# Editing a minibinder against a Roseovarius DUF6455 domain-containing protein

The target is a DUF6455 domain-containing protein from Roseovarius.

Target sequence: MTNVTFKKHADLVDRMANTLGVDLEEVMMEGRMTMDQLGDAVLSCTGCSCPGDCETWLAARQGSADEAPDYCRNADMLVRLREGKTA

Starting binder: MSRVDRLFAMLIMRALENLEMGRASSRKARHFPAMAEEMLGEPGLSESDRRMAERVYRKARRVL

Modelled complex:
């Protein structure tokens, strides 16, 4: 098993989106986010140095929060998506 | 099939499409072999997904 990181970070991106009120599959079906942009978001997430802090933060929010943590590289994109904009 | 499994499969499929259309930059393509290897390690991987991941692995190596 050379790298399980991509699936883990796809999960983190998806969980962060849900916590901020964004359904990524719905957004993609509406044409507001492309598969290339999803890939870019996951790659950005793999560059994060604090995934453990991210998991702890997600658990503490119980699926709902107004803002992402300061360290989240996808925060601005997710907020735009929540506002009905494109990624 | 779980939601994260669907998202991961979409990433692999898009990587292959970009490689076949000649649109994958070397910077992004560096990540594709590891992504493909991760999918190939999945339990219960379908034959179709396996062939797709193997093709991603081979094509990405050619642009690196």
């Amino acid at each position: 098993m050379t790298n399980v990181t991509f699936k883990k970070h796809a999960d983190l991106v998806d969980r962060m989106a849900n916590t901020l009120g964004v359904d990524l599959e719905e957004v993609m079906m509406e044409g507001r986010m492309t598969m290339d942009q999803l890939g870019d978001a996951v790659l950005s997430c793999t560059g994060c140095s604090c995934p453990g802090d991210c998991e702890t933060w997600l658990a503490a929010r119980q699926g709902s929060a107004d803002e992402a943590p300061d360290y989240c590289r996808n925060a601005d994109m997710l907020v735009r998506l929540r506002e009905g904009k494109t990624a | 099939m779980s939601r994260v499994d669907r998202l991961f499969a979409m990433l692999i499929m898009r990587a292959l499409e970009n490689l076949e259309m000649g649109r994958a930059s070397s910077r992004k393509a560096r990540h594709f072999p590891a992504m493909a290897e991760e999918m190939l390690g999945e339990p219960g991987l379908s034959e179709s997904d396996r062939r797709m991941a193997e093709r991603v692995y081979r094509k990405a190596r050619r642009v690196l």

Every structure and outcome here is computed, so binding is predicted rather than measured.

## Step 1: Leu7Arg + Met35Trp

The modelled interface deteriorates sharply, leaving no reliable pose. In the starting binder, Leu7 on helix 1 rests against target Asp14, and Met35 on helix 2 against target Phe6. Larger side chains may crowd either spot.

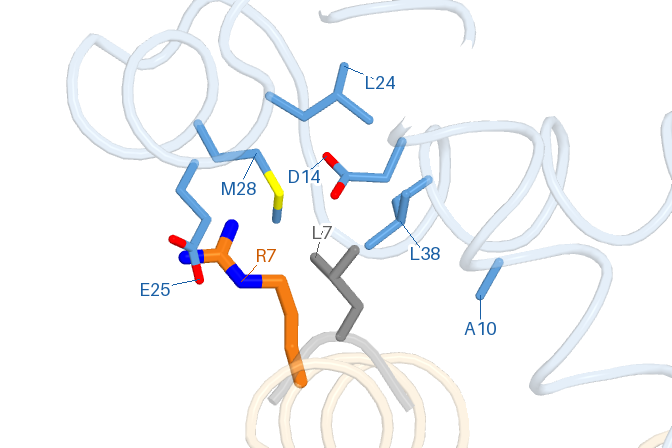
Leu7Arg, overlaid on the earlier pose near target Asp14, Leu24 and Glu25, with the old side chain gray, the new one orange and target residues blue. Only one of the repeated predictions is pictured each time, with dashes for its possible hydrogen bonds; some don't hold up in repeat predictions, and the text doesn't count them.

## Step 2: Asn18Lys + Glu38Tyr

Predicted affinity is far lower, and the binder cannot be placed with confidence. Its Asn18 ordinarily hydrogen-bonds to target Asp36, and its Glu38 to the backbone of target Phe6 and Lys7. Tyrosine probably cannot replace a carboxylate's hold on backbone.

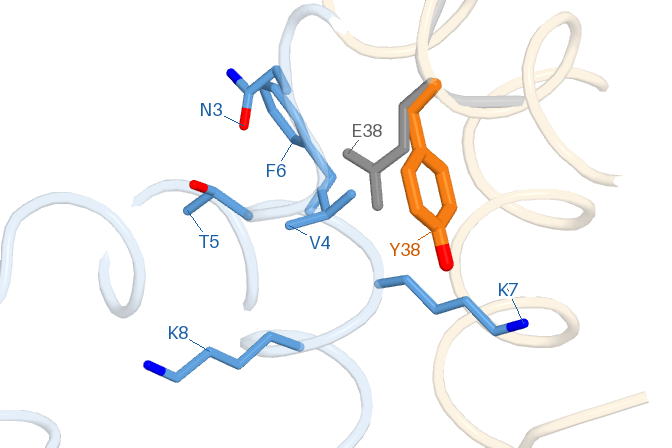
Glu38Tyr, overlaid on the earlier pose near target Thr5, Phe6 and Lys7.

## Step 3: Arg3Lys + Leu7Ile + Glu17Asp + Ala34Gly

This set is predicted to be strongly deleterious, with no dependable pose. The edits look modest, but binder Arg3 forms salt bridges with target Asp14, Asp23 and Glu25. Binder Glu17 and Ala34 only graze the target, although glycine could loosen helix 2.

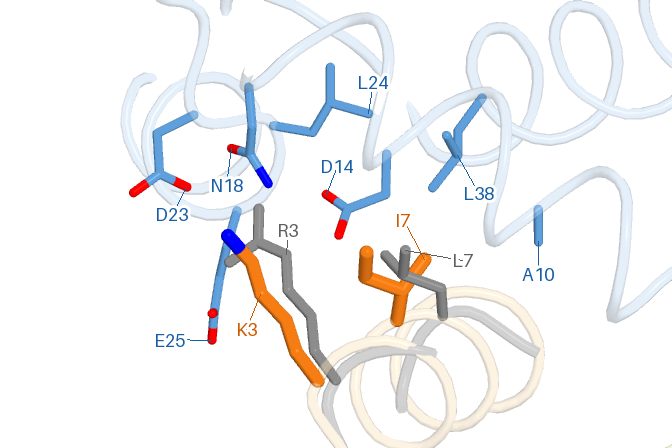
Arg3Lys and Leu7Ile beside target Asp14, Asp23 and Glu25.

## Step 4: Ala9Arg + Arg14Glu + Met39Tyr

The modelled interaction gets much stronger, and this design becomes the incumbent, our best so far. Binder position 14 trades its salt bridge with target Asp36 for a nearby like charge, while positions 9 and 39 make no lasting contact. That hardly explains a gain.

The benefit may be indirect: binder Lys28 now pairs with target Asp36, and binder Met10 reaches target Leu38.

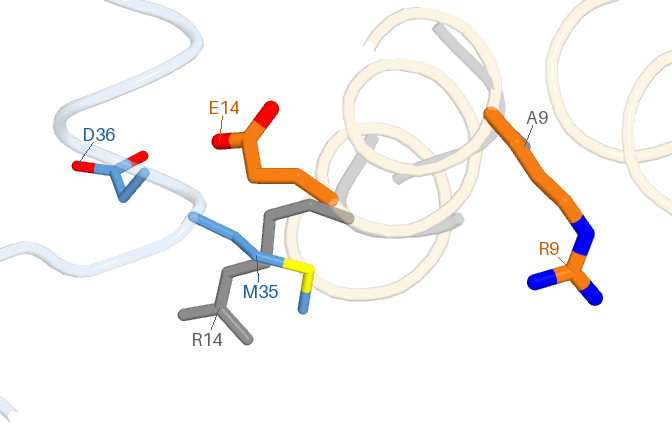
Arg14Glu and Ala9Arg, with target Met35 and Asp36.

## Step 5: Arg3Phe + Leu11Arg + Glu17Met

The result is far inferior to the incumbent by the score, and the pose shifts. Binder Phe3 still lies against the acidic patch but cannot form salt bridges. Binder position 11 leaves target Leu38 and Val42 for Phe6. Removing charge from a polar site and adding it to a hydrophobic one could both be costly.

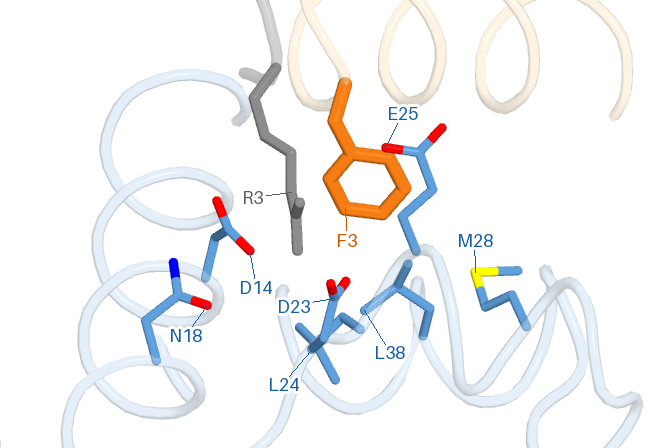
Arg3Phe near target Asp14, Leu24 and Glu25.

## Step 6: Phe8Asn + Glu42Lys

Predicted affinity falls steeply. Binder Phe8 covers target Phe6 and Lys7, whereas asparagine keeps only Lys7. In the binder's loop, Lys42 puts a positive charge beside that same target lysine, turning a salt bridge into likely repulsion.

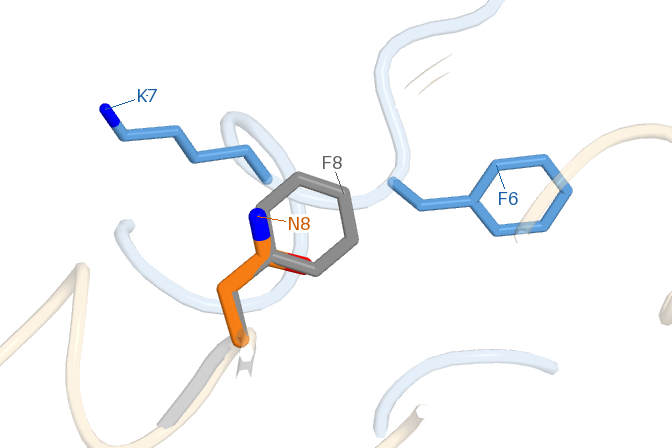
Phe8Asn beside target Phe6 and Lys7.

## Step 7: Val4Glu + Leu7Trp + Phe8Met + Met10Lys

The modelled interaction gets weaker. Binder Trp7 adds contacts with target Leu24, Glu25, Met28 and Leu38, but binder Lys10 gives up target Met28 and Leu38, and binder Glu4 sits near the like charge of target Asp11. Binder Met8 keeps phenylalanine's partners. The new charges plausibly outweigh any extra packing.

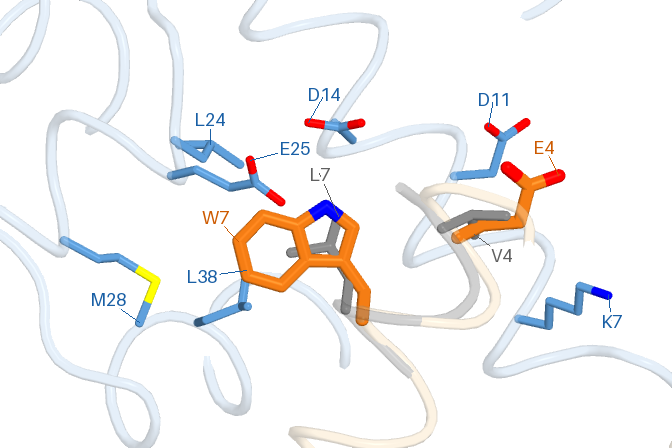
Leu7Trp and Val4Glu among target Asp11, Asp14, Met28 and Leu38.

## Step 8: Met10Phe + Glu42His

Here the modelled interface deteriorates markedly. Binder Phe10 meets the same target Met28, Met35 and Leu38 as methionine, while binder His42 scarcely reaches target Lys7. The lost salt bridge is the clearer suspect, though a rigid ring may also fit less well.

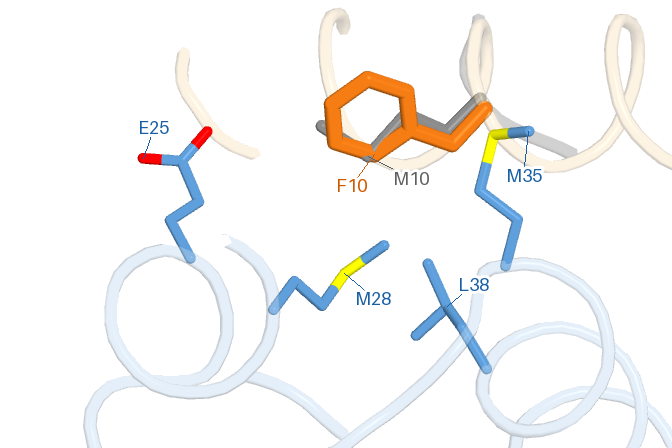
Met10Phe against target Met28, Met35 and Leu38.

## Step 9: Arg3Lys + Glu14Trp

This pair is predicted to be beneficial and is carried forward. Binder Trp14 keeps target Met35 and Asp36, extends to Gly39 and Leu43, and replaces the charge clash with a hydrogen bond to Asp36. That may outweigh the salt bridges lost between binder position 3 and target Glu25, and between binder Lys28 and target Asp36.

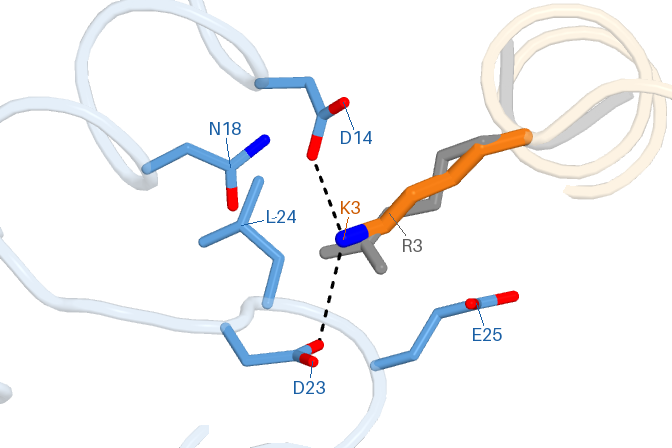
Arg3Lys beside target Asp14, Asp23 and Glu25.

## Step 10: Asn18Gln + Tyr39Met

Predicted affinity is lower, so the incumbent stays. Binder Gln18 preserves the hydrogen bond to target Asp36, and neither residue at binder position 39 holds a steady contact. Binder Met10 slips off target Leu38, but the contacts otherwise explain little.

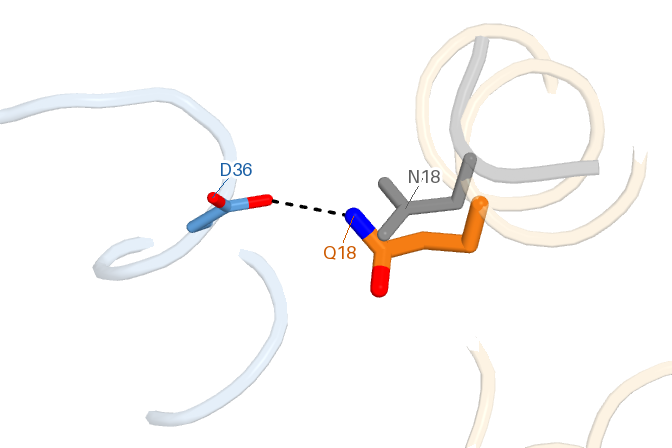
Asn18Gln beside target Asp36.

## Step 11: Lys3Arg + Trp14Gln + Asn18Gln + Pro33Leu

The modelled interface improves, and all these edits enter the incumbent. Binder Arg3 recovers its salt bridge to target Glu25, perhaps through its broader charged group. Binder Gln18 now rests against target Asp36 as well as hydrogen-bonding to it, while binder Gln14 keeps only target Met35.

Binder Leu33 makes no lasting contact, but removing proline may steady helix 2. We cannot separate these contributions.

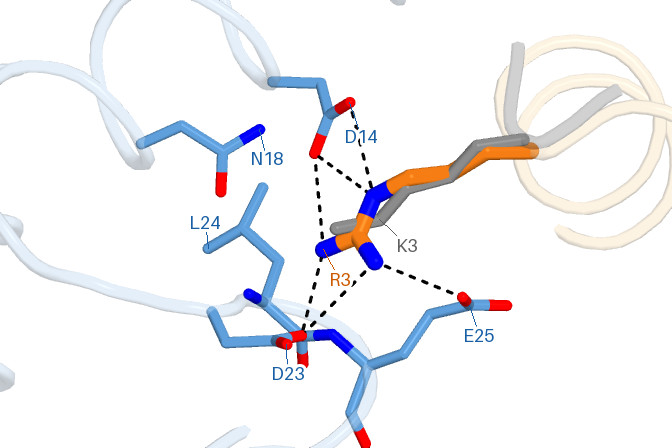
Lys3Arg beside target Asp14, Asp23 and Glu25.

## Step 12: Asp5Glu + Glu38Leu + Glu42Ser

Predicted affinity drops heavily, and no trustworthy pose emerges. In the incumbent, binder Asp5 and Glu42 pair with target Lys7, and binder Glu38 bonds to the backbone there. Leucine cannot make those hydrogen bonds and serine has no charge, which probably undoes this anchor.

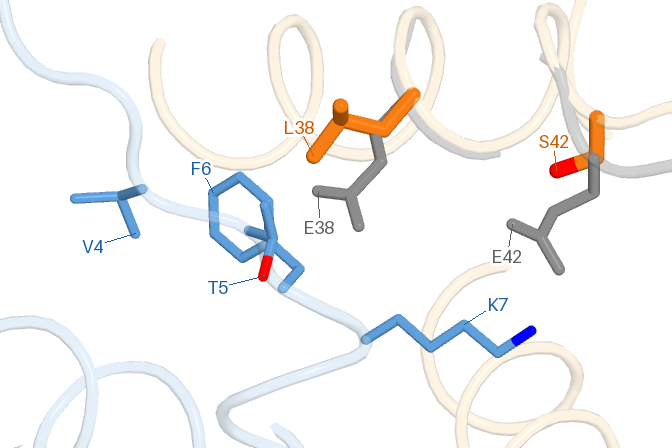
Glu38Leu and Glu42Ser, overlaid on the earlier pose near target Phe6 and Lys7.

## Step 13: Arg3Lys + Gln18Asn + Arg61Leu

This variant is inferior by the score. Binder Lys3 again misses target Glu25. Around target Asp36, binder Asn18 keeps the hydrogen bond without the packing, and binder Arg23 loses its salt bridge. Binder position 61, on helix 3, stays out of steady contact, so the thinner polar network seems the likelier cause.

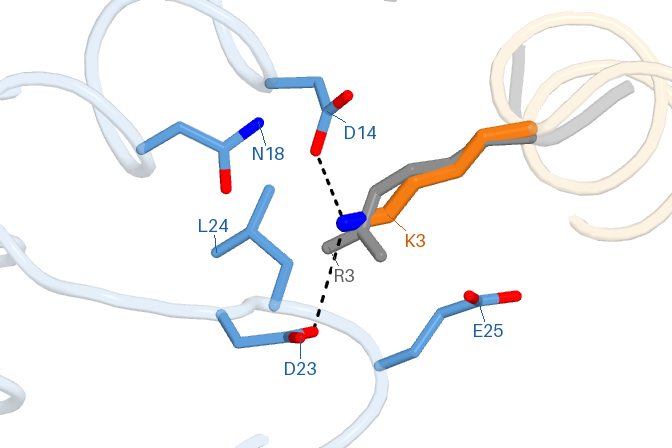
Arg3Lys near target Asp14, Asp23 and Glu25.

## Step 14: Leu7Phe + Glu38Phe

The modelled interaction gets much weaker, and the binder's placement becomes uncertain. A ring replaces binder Leu7 against target Asp14, and another removes the carboxylate that holds the backbone of target Phe6 and Lys7. The latter echoes the earlier losses involving binder Glu38.

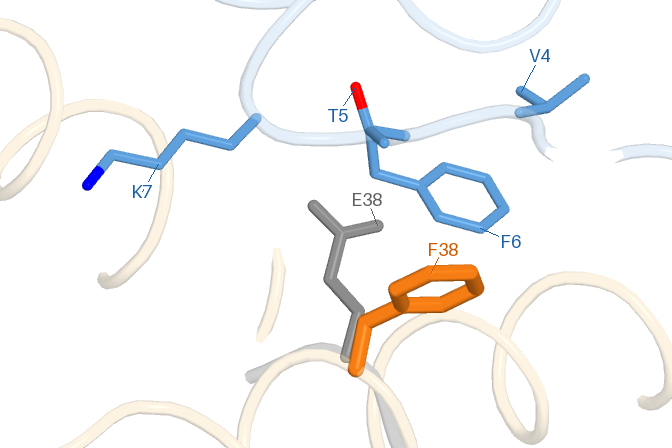
Glu38Phe, overlaid on the earlier pose near target Thr5, Phe6 and Lys7.

## Step 15: Arg3Asn + Arg6Phe + Met10Phe

These edits are predicted to be highly deleterious, leaving no credible pose. Binder Arg3 and Arg6 both pair with target Glu25, and neutral replacements presumably leave the acidic patch unmatched. Phenylalanine at binder position 10 again accompanies a loss, though never on its own.

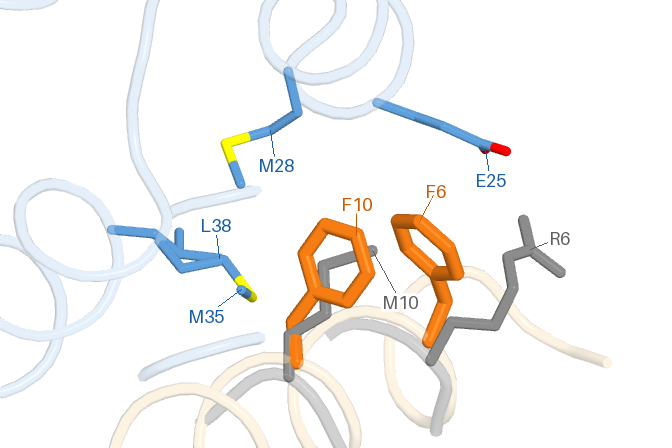
Met10Phe and Arg6Phe near target Glu25, Met28 and Met35.

## Step 16: Gln14Lys + Met35Tyr

The modelled interface deteriorates substantially. Binder Lys14 touches target Asp36 without a salt bridge, and binder Tyr35 adds target Leu43 to its contact with Phe6. Meanwhile, binder Met10 loses target Leu38 and binder Met13 loses target Met35, suggesting that the edits unseat helix 1.

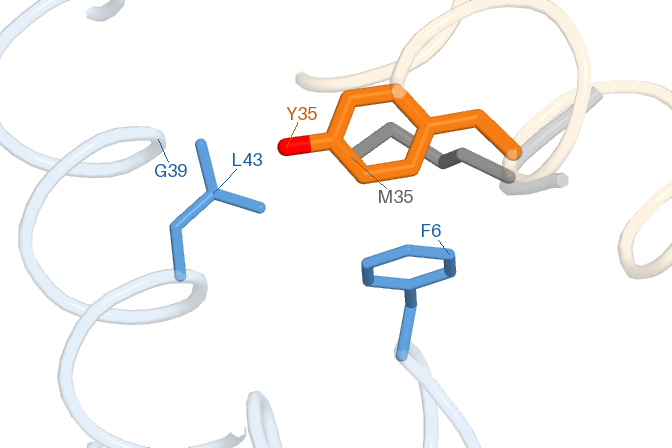
Met35Tyr near target Phe6, Gly39 and Leu43.

## What this target wants from a binder

The best design comes from step 11 and is far superior to the start by the score, with a confidently predicted interface. Its net edits are Ala9Arg + Arg14Gln + Asn18Gln + Pro33Leu + Met39Tyr.

Final binder: MSRVDRLFRMLIMQALEQLEMGRASSRKARHFLAMAEEYLGEPGLSESDRRMAERVYRKARRVL

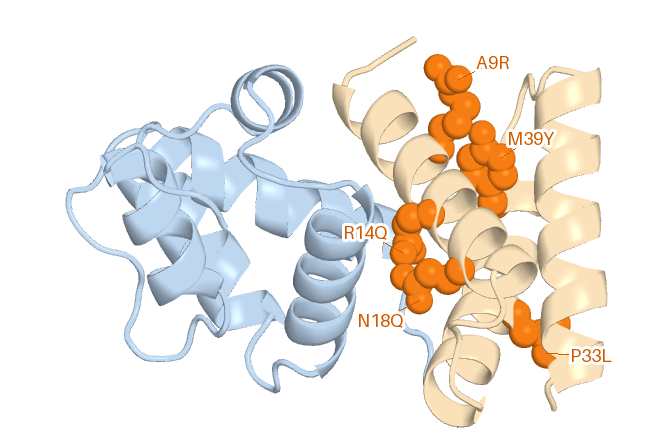
The final complex, with the target pale blue, the binder pale orange and side chains that differ from the start as orange spheres.

Because edits always come in groups, each preference is an inference. The predictions favor positive charge at binder positions 3 and 6, facing the target's Asp14, Asp23 and Glu25 patch. Arginine at position 3 reaches more of it, though lysine is tolerated. They also favor acidic binder residues Asp5 and Glu42 around target Lys7, with binder Glu38 holding the nearby backbone.

Between these anchors, they favor the binder's existing hydrophobic face: Met10 and Leu11 against target Met28, Met35, Leu38 and Val42; Phe8 and Met35 against target Phe6; and Val4 and Leu7 along the target's first helix. An amide at binder position 18 suits target Asp36, while binder position 14 accepts quite different side chains.

They disfavor neutralizing the charged anchors, adding charge to the hydrophobic face, and placing rings at binder positions 7, 10, 35 or 38. Extra contacts alone do not ensure higher predicted affinity.